Student: The target is a YbjN domain-containing protein from a Chloroflexota bacterium: METEWTPALRDMMQAVADEIGAQLEDDGEGYFSIEYPFEDGRTQLVTAYADEDEEGNPWVMIYSTIGPAQGMNLMSLLERNFSIGYTHIAVDEGDALVCASMPLEELSAEDLGYVIDQVAGWADALESEFVGGDTN

The starting design is a 71-residue minibinder: QTIREIYEKAASLVGPNRTAAAQLVFAGLPRTIAEAEYRLRKAEPKLDEFTPAEKKAFELFKAEVAELKKQ

A model of the two together, with the target as the first chain:
């Protein structure tokens, strides 16, 4: 999913990776990933790609996997959607994901880094709560 | 060879009633090589929970993801 905006996204993702001490992975086809580090040494993969809306305005999708959707209490996930600001939960290709989208024009690496932190934090927290068949 | 092709090949070795541990890898198509690698890493500590067929699928997928990354 490469666009003319892919190089700009790469530069911003690299800046975020540098700030948090992570390595940027170029996944090909316009996708970029970082392993978001938590203080306890665990990490959460966060992935981003650029796209355009119907009018050609650039935007970025940022997402991280919660876990396999099969077996999850999806109603509870939808209820949580109301309260996880900046982000939303979706199901795609059998995964439950935490997602965010942002206009890419005039996006700063600082704002992107904040949203990446929110996506990673919610995906990790929801994974802990909903994955593994022992979600009590 | 694409991430889809290697995923589908490995997933074909596991049955429809997969263990919860195997679902960490085989619930659906990964979107990128990095996502596939991440799933494999998260599932690896739980390999003792896999069936023999699931272990075979895991090892095949892991090897093919590593090979795809070299390209």
């Amino acid at each position: 999913m490469e666009t003319e905006w892919t190089p700009a996204l790469r530069d911003m993702m690299q800046a975020v990776a540098d700030e948090i001490g992570a390595q940027l992975e170029d996944d090909g086809e316009g996708y970029f990933s970082i392993e978001y580090p938590f203080e306890d040494g665990r990490t959460q993969l966060v992935t981003a790609y650029a796209d355009e809306d119907e009018e050609g305005n650039p935007w970025v999708m940022i997402y991280s996997t919660i876990g396999p959707a099969q077996g999850m209490n999806l109603m509870s996930l939808l209820e949580r959607n109301f309260s996880i600001g900046y982000t939303h939960i979706a199901v795609d290709e059998g995964d439950a994901l935490v997602c965010a989208s942002m206009p890419l024009e005039e996006l700063s690496a600082e704002d992107l880094g904040y949203v990446i932190d929110q996506v990673a934090g919610w995906a990790d927290a929801l994974e802990s709560e909903f994955v593994g068949g022992d979600t009590n | 060879q694409t991430i889809r092709e290697i995923y589908e090949k490995a997933a074909s070795l596991v049955g429809p009633n997969r263990t919860a541990a195997a679902q960490l890898v085989f619930a659906g198509l990964p979107r990128t090589i990095a996502e596939a690698e991440y799933r494999l890493r998260k599932a690896e500590p739980k390999l003792d929970e896999f069936t023999p067929a699931e272990k075979k699928a895991f090892e095949l997928f892991k090897a093919e993801v590593a090979e795809l990354k070299k390209q």

Where does it sit?

Tutor: Mostly against the target's strands, where Leu45, Tyr63 and Pro68 offer packing surfaces among acidic residues such as Glu25, Glu35, Asp92 and Asp95. The binder presents its second and third helices and the loop between them. All structures and outcomes here are predictions, with no measured affinity behind them. Each design is compared with the template, meaning the best design so far.

Student: The binder's loop residue Arg31 packs against target Tyr63 and Leu97, forms salt bridges with Asp92 and Asp95, and hydrogen-bonds to the Asp92 backbone. Does Arg31Lys help, hurt or stay neutral?

Tutor: It is predicted to be neutral, so the template stays. Lysine keeps only the target's Tyr63 and the Asp92 salt bridge, which suggests arginine's extra contacts add little.

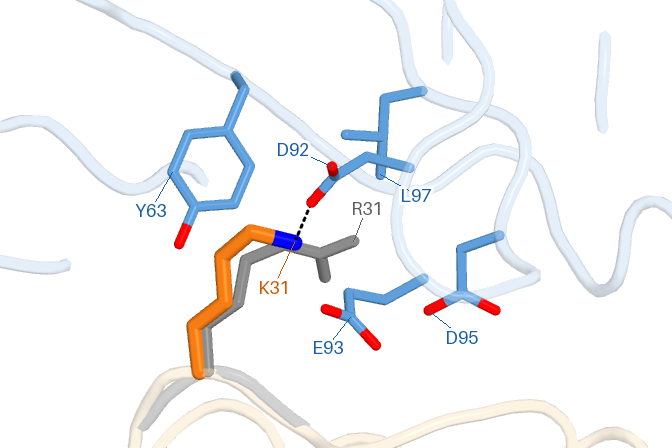
Arg31Lys, with the old side chain gray, the new one orange, and target residues including Tyr63, Asp92 and Asp95 blue. These views use one predicted model apiece and draw its polar contacts as dashes; a bond that most other predictions lack is treated as absent in the text.

Student: In the binder's third helix, Ala34 grazes target Glu25, Asp27, Ser33 and Leu45, while Lys46 has no lasting contact. Where does Ala34Lys with Lys46Leu stand against the template?

Tutor: Ahead in predicted binding, and it becomes the template. Lys34 packs against target Glu25, Asp27, Glu35 and Leu45, forming salt bridges with both glutamates; Leu46 makes no stable contact. A long, positive side chain plausibly suits that acidic patch, though the mutations are not separated.

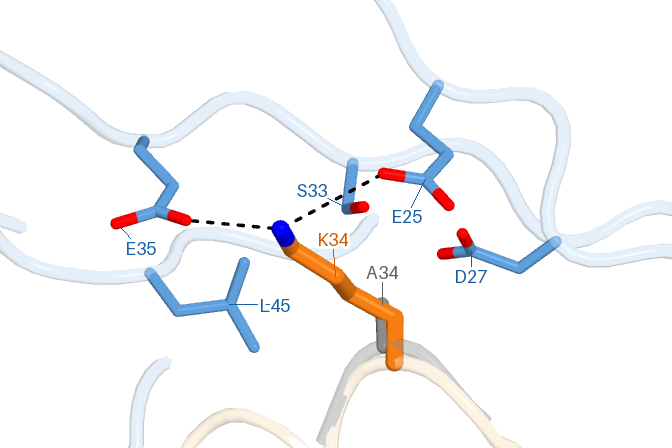
Ala34Lys beside target Glu25, Asp27, Glu35 and Leu45.

Student: Binder Arg31 still pairs with target Asp92 and Asp95. Is binding preserved, improved or reduced following Arg31Asp?

Tutor: Greatly reduced in the prediction, with no reliable placement of the binder. Aspartate is short and negative, so it probably loses the packing and repels the target's aspartates.

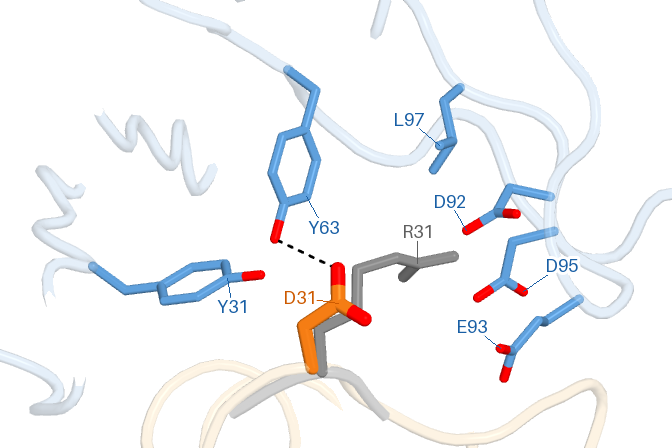
Arg31Asp near target Tyr63, Asp92 and Asp95.

Student: Arg31 has its original contacts, but the binder now carries Lys34 and Leu46. Does Arg31Lys make this template stickier?

Tutor: Yes, it is predicted to be stickier, and it is carried forward. Lys31 again holds target Tyr63 and Asp92. Target Glu93 now gains a salt bridge from binder Arg4, plus packing and a backbone-to-backbone hydrogen bond from binder Leu29. Perhaps lysine lets the loop settle differently in this background; the same mutation was neutral earlier, so context seems to matter.

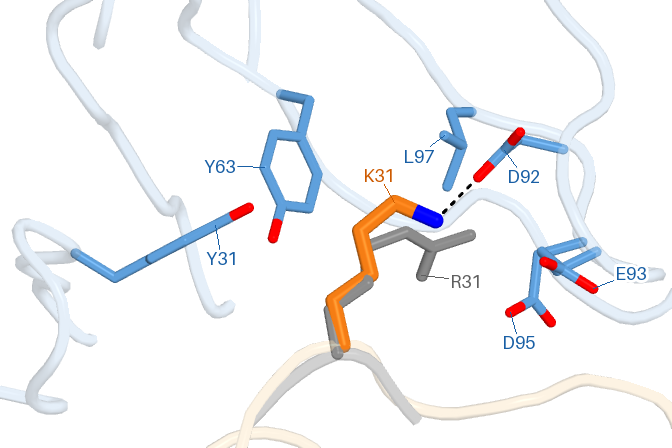
Arg31Lys near target Tyr63, Asp92 and Glu93.

Student: Arg4, in the binder's first helix, pairs with target Glu93. Binder Lys42, in the third, pairs with target Glu127 and Asp134 and rests against Thr135 and Asn136. Does Arg4Gly with Lys42Arg improve binding?

Tutor: No, predicted binding is worse. Gly4 loses its contact, and Arg42 keeps only target Glu127. Binder Leu29 also loses its backbone bond, and binder Glu35 lets go of target Leu45 and Thr47. A loosened hold on Glu93 may be the cause, but either mutation could contribute.

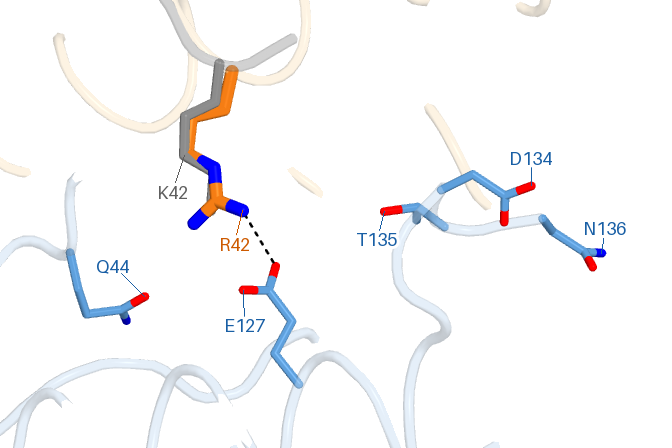
Lys42Arg near target Glu127, Asp134, Thr135 and Asn136.

Student: The template retains Lys42 and its salt bridges to target Glu127 and Asp134. Does Lys42Glu make a weaker binder?

Tutor: Not weaker; it is predicted to be stronger, and becomes the template. Glu42 has no stable target contact. Binder Tyr38 gains a hydrogen bond to target Thr43 while giving up Gln44 packing and a bond to the Leu45 backbone. The contacts don't clearly explain the gain, but those salt bridges appear dispensable.

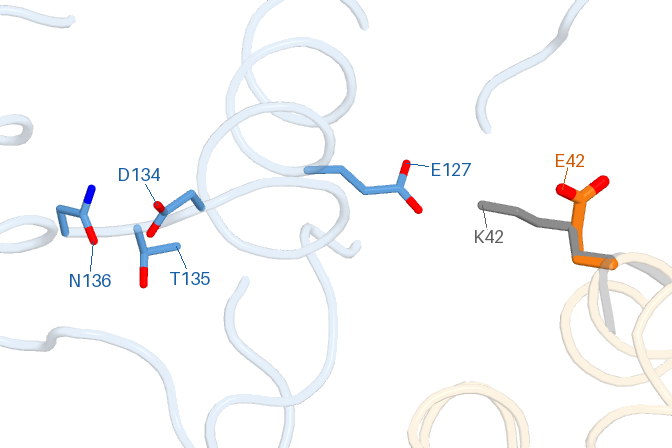
Lys42Glu near target Glu127 and Asp134.

Student: The binder's loop residue Leu29 holds target Glu93. Its third-helix Tyr38 packs against target Glu35 and Leu45 and hydrogen-bonds to Thr43. How do you rate Leu29Ala with Tyr38Arg?

Tutor: The pair is predicted to hurt badly. The binder shifts, with Arg38 reaching target Thr65 and Asp95 instead, while Ala29 keeps a backbone hydrogen bond to Glu93 without the packing. A new salt bridge apparently cannot make up for the lost contacts, though the blame can't be divided.

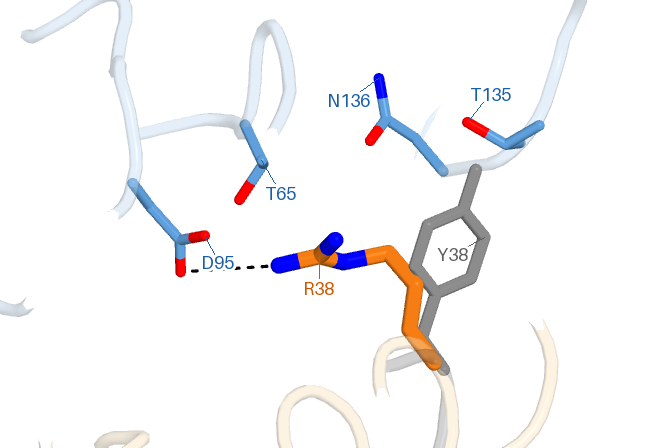
Tyr38Arg with target Thr65 and Asp95, the earlier binder overlaid on the new pose.

Student: Binder Arg39, in the third helix, hydrogen-bonds to target Thr65 and pairs with Asp95, while Leu29 lies against Glu93. Where does Leu29Phe with Arg39Leu stand?

Tutor: Far behind the template in predicted binding. Phe29 still packs against target Glu93, but its backbone bond goes to Asp95. Leu39 has no lasting contact, and binder Tyr38 loses a hydrogen bond to target Thr43. Leucine cannot replace arginine's polar interactions, a likely cost, although the bulkier loop residue may matter too.

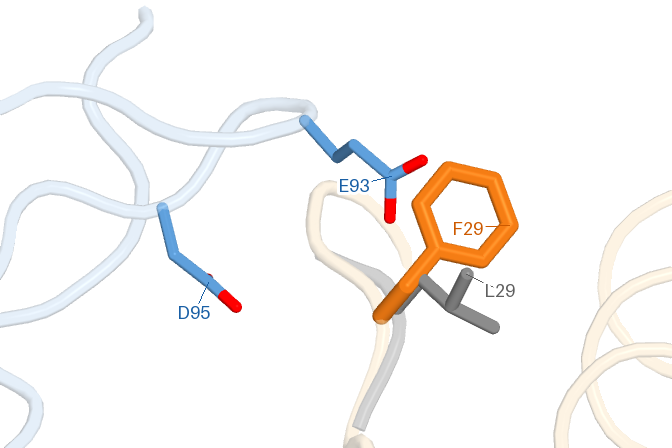
Leu29Phe beside target Glu93 and Asp95.

Student: Ser12, in the binder's first helix, has no stable target contact. Is binding preserved, improved or reduced with Ser12Ala?

Tutor: Preserved, by prediction, and the template is unchanged. Alanine makes no contact either, as seems reasonable for a small change away from the interface.

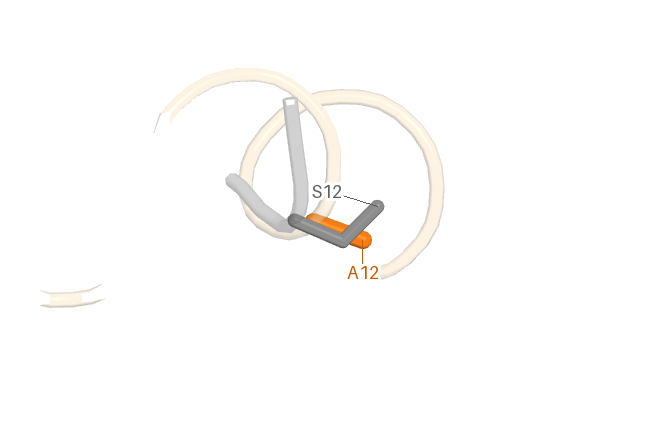
Ser12Ala, with no target residue near enough to draw.

Student: Binder Arg4 pairs with target Glu93, and the binder's loop residue Gly28 just brushes Glu93, Gly94 and Asp95. Does Arg4Asn with Gly28Ala make it stickier?

Tutor: No, it is predicted to be far less sticky. Asn4 loses the salt bridge, and Ala28 packs against target Gly94 and Asp95. Binder Leu29 loses its hold on Glu93, and binder Glu35 its bond to target Thr47, although binder Lys69 picks up target Glu25. The added methyl may crowd the loop, or the missing arginine may release it.

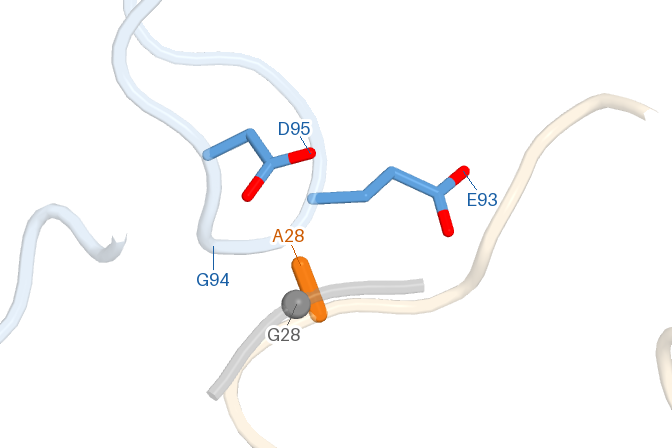
Gly28Ala beside target Glu93, Gly94 and Asp95.

Student: Binder Tyr38 packs against target Glu35 and Leu45 and hydrogen-bonds to both the backbone and side chain of Thr43. Does Tyr38Met improve binding?

Tutor: No, predicted binding is much worse. Methionine keeps that packing but loses the hydrogen bonds, and the binder's own Glu35 slips off target Leu45 and Thr47. This lone mutation suggests that hydrophobic bulk is insufficient: tyrosine's hydroxyl and rigid ring probably steady the region.

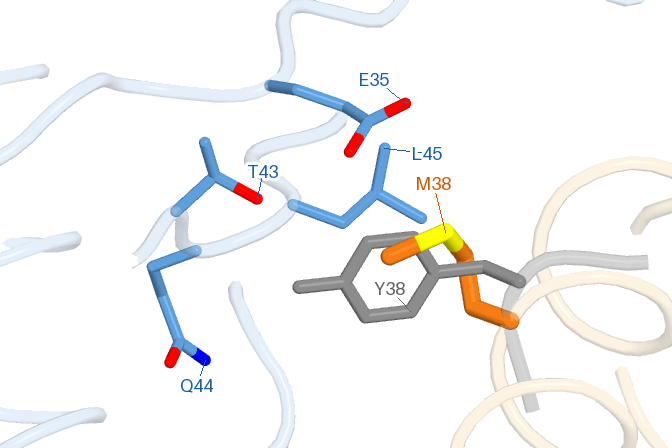
Tyr38Met beside target Glu35, Thr43, Gln44 and Leu45.

Student: Neither Tyr7 in the binder's first helix nor Glu49 in its third has a lasting target contact. Does Tyr7His with Glu49Gly weaken binding?

Tutor: No, the prediction is stronger, and both mutations enter the template. Neither new residue engages the target, but binder Leu24 now packs against target Pro68, and binder Tyr38 against target Gln44. Any effect is presumably indirect, and the contacts don't reveal which mutation is responsible.

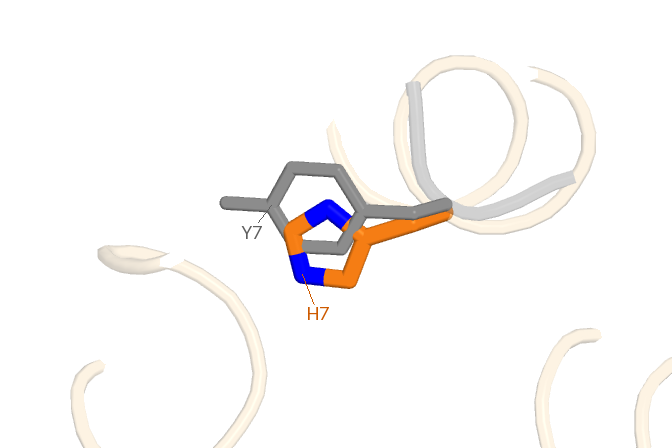
Tyr7His, with no target residue near enough to draw.

Student: Binder Leu29 still packs against target Glu93 and bonds to it backbone to backbone. Does Leu29Tyr help, hurt or stay neutral?

Tutor: It is predicted to hurt. Tyr29 keeps both interactions, so the contacts leave the loss unexplained. An aromatic ring may simply fit this loop less well, which would also be consistent with the Phe29 design.

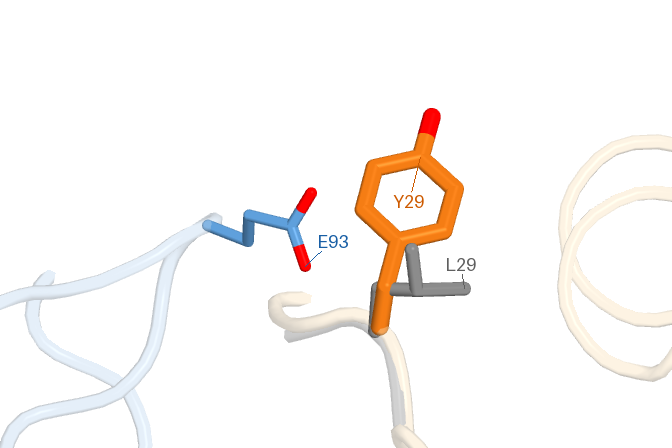
Leu29Tyr beside target Glu93.

Student: Gln23, in the binder's second helix, hydrogen-bonds to target Gln70, and binder Gly28 skims target Glu93, Gly94 and Asp95. Where does Gln23His with Gly28Asp stand?

Tutor: Far behind in the prediction, with no trustworthy pose from which to read contacts. Aspartate would bring bulk and negative charge to an acidic loop, a plausible clash, but histidine could also disrupt the bond to target Gln70.

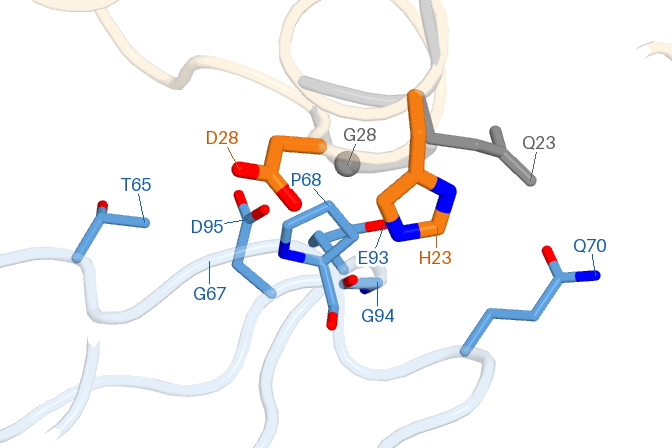
Gly28Asp and Gln23His overlaid on the template's pose, near target Pro68, Gln70, Glu93 and Asp95.

Student: The binder's Glu35, in its third helix, packs against target Leu45 and Tyr63 and hydrogen-bonds to Thr47 and Tyr63. Is binding preserved, improved or reduced following Glu35Ala?

Tutor: Sharply reduced, by prediction. Alanine hardly reaches target Leu45, and binder Arg39 loses its bond to target Thr65. Even on this acidic target, a glutamate seems valuable where it has hydroxyl groups to bond with.

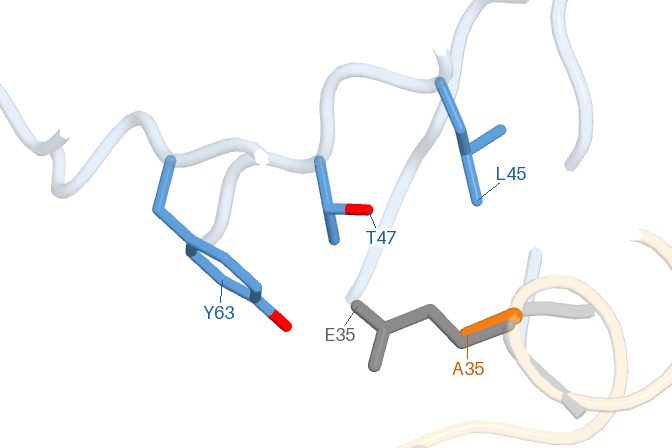
Glu35Ala near target Leu45, Thr47 and Tyr63.

Student: Leu24, in the binder's second helix, rests against target Pro68, and Arg41, in its third, pairs with target Glu35. Does Leu24Val with Arg41His make it stickier?

Tutor: No, it is predicted to be much less sticky. Val24 only grazes target Pro68, and His41 has no stable contact. Both are shorter and histidine is mostly uncharged, so lost packing, the lost salt bridge or both could account for it.

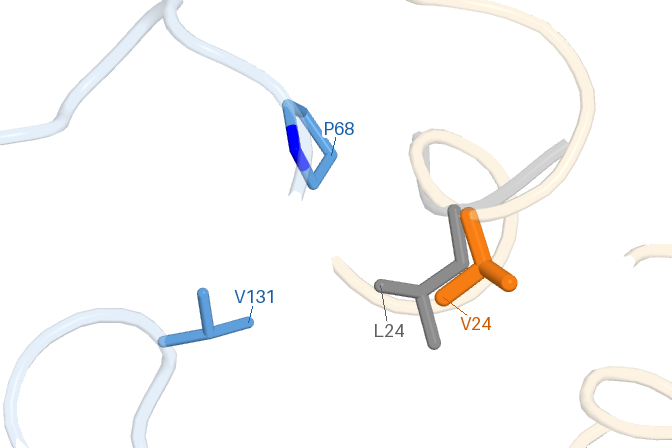
Leu24Val near target Pro68 and Val131.

Student: Which design is best overall?

Tutor: The one carrying Tyr7His, Arg31Lys, Ala34Lys, Lys42Glu, Lys46Leu and Glu49Gly. It is predicted to bind far better than the start, with a confidently modelled interface. Its sequence is: QTIREIHEKAASLVGPNRTAAAQLVFAGLPKTIKEAEYRLREAEPLLDGFTPAEKKAFELFKAEVAELKKQ

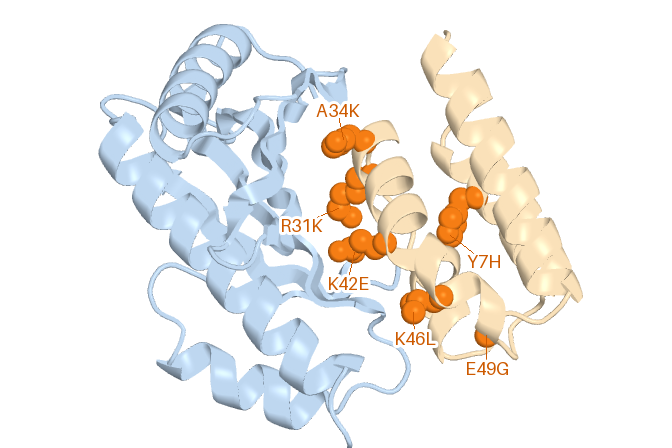
The final complex, with the target pale blue, the binder pale orange, and side chains differing from the start as orange spheres.

Student: What does this target want from a binder?

Tutor: The predictions favor positive side chains aimed at particular target acids: binder Lys31 at Asp92, Lys34 and Arg41 at Glu35, Arg39 at Asp95, and Arg4 at Glu93. Of these, only position 31 is tested alone. Positive charge isn't needed everywhere, since binder Glu42 is favored despite lying near target Glu127.

They also favor side chains that both pack and hydrogen-bond: binder Tyr38 at target Leu45 and Thr43, and binder Glu35 at target Thr47 and Tyr63. Around these, binder Leu24 and Ala27 cover target Pro68, binder Gln23 bonds to target Gln70, and binder Thr32 rests on target Asp27 and Tyr31. The binder's loop fares best with Gly28 and Leu29.

They disfavor aspartate at binder position 31, an aromatic ring at 29, and losing the hydrogen-bonding groups at 35 or 38. On the evidence of paired mutations only, they also argue against enlarging Gly28, shortening Leu24, or removing the arginines at 4, 39 and 41.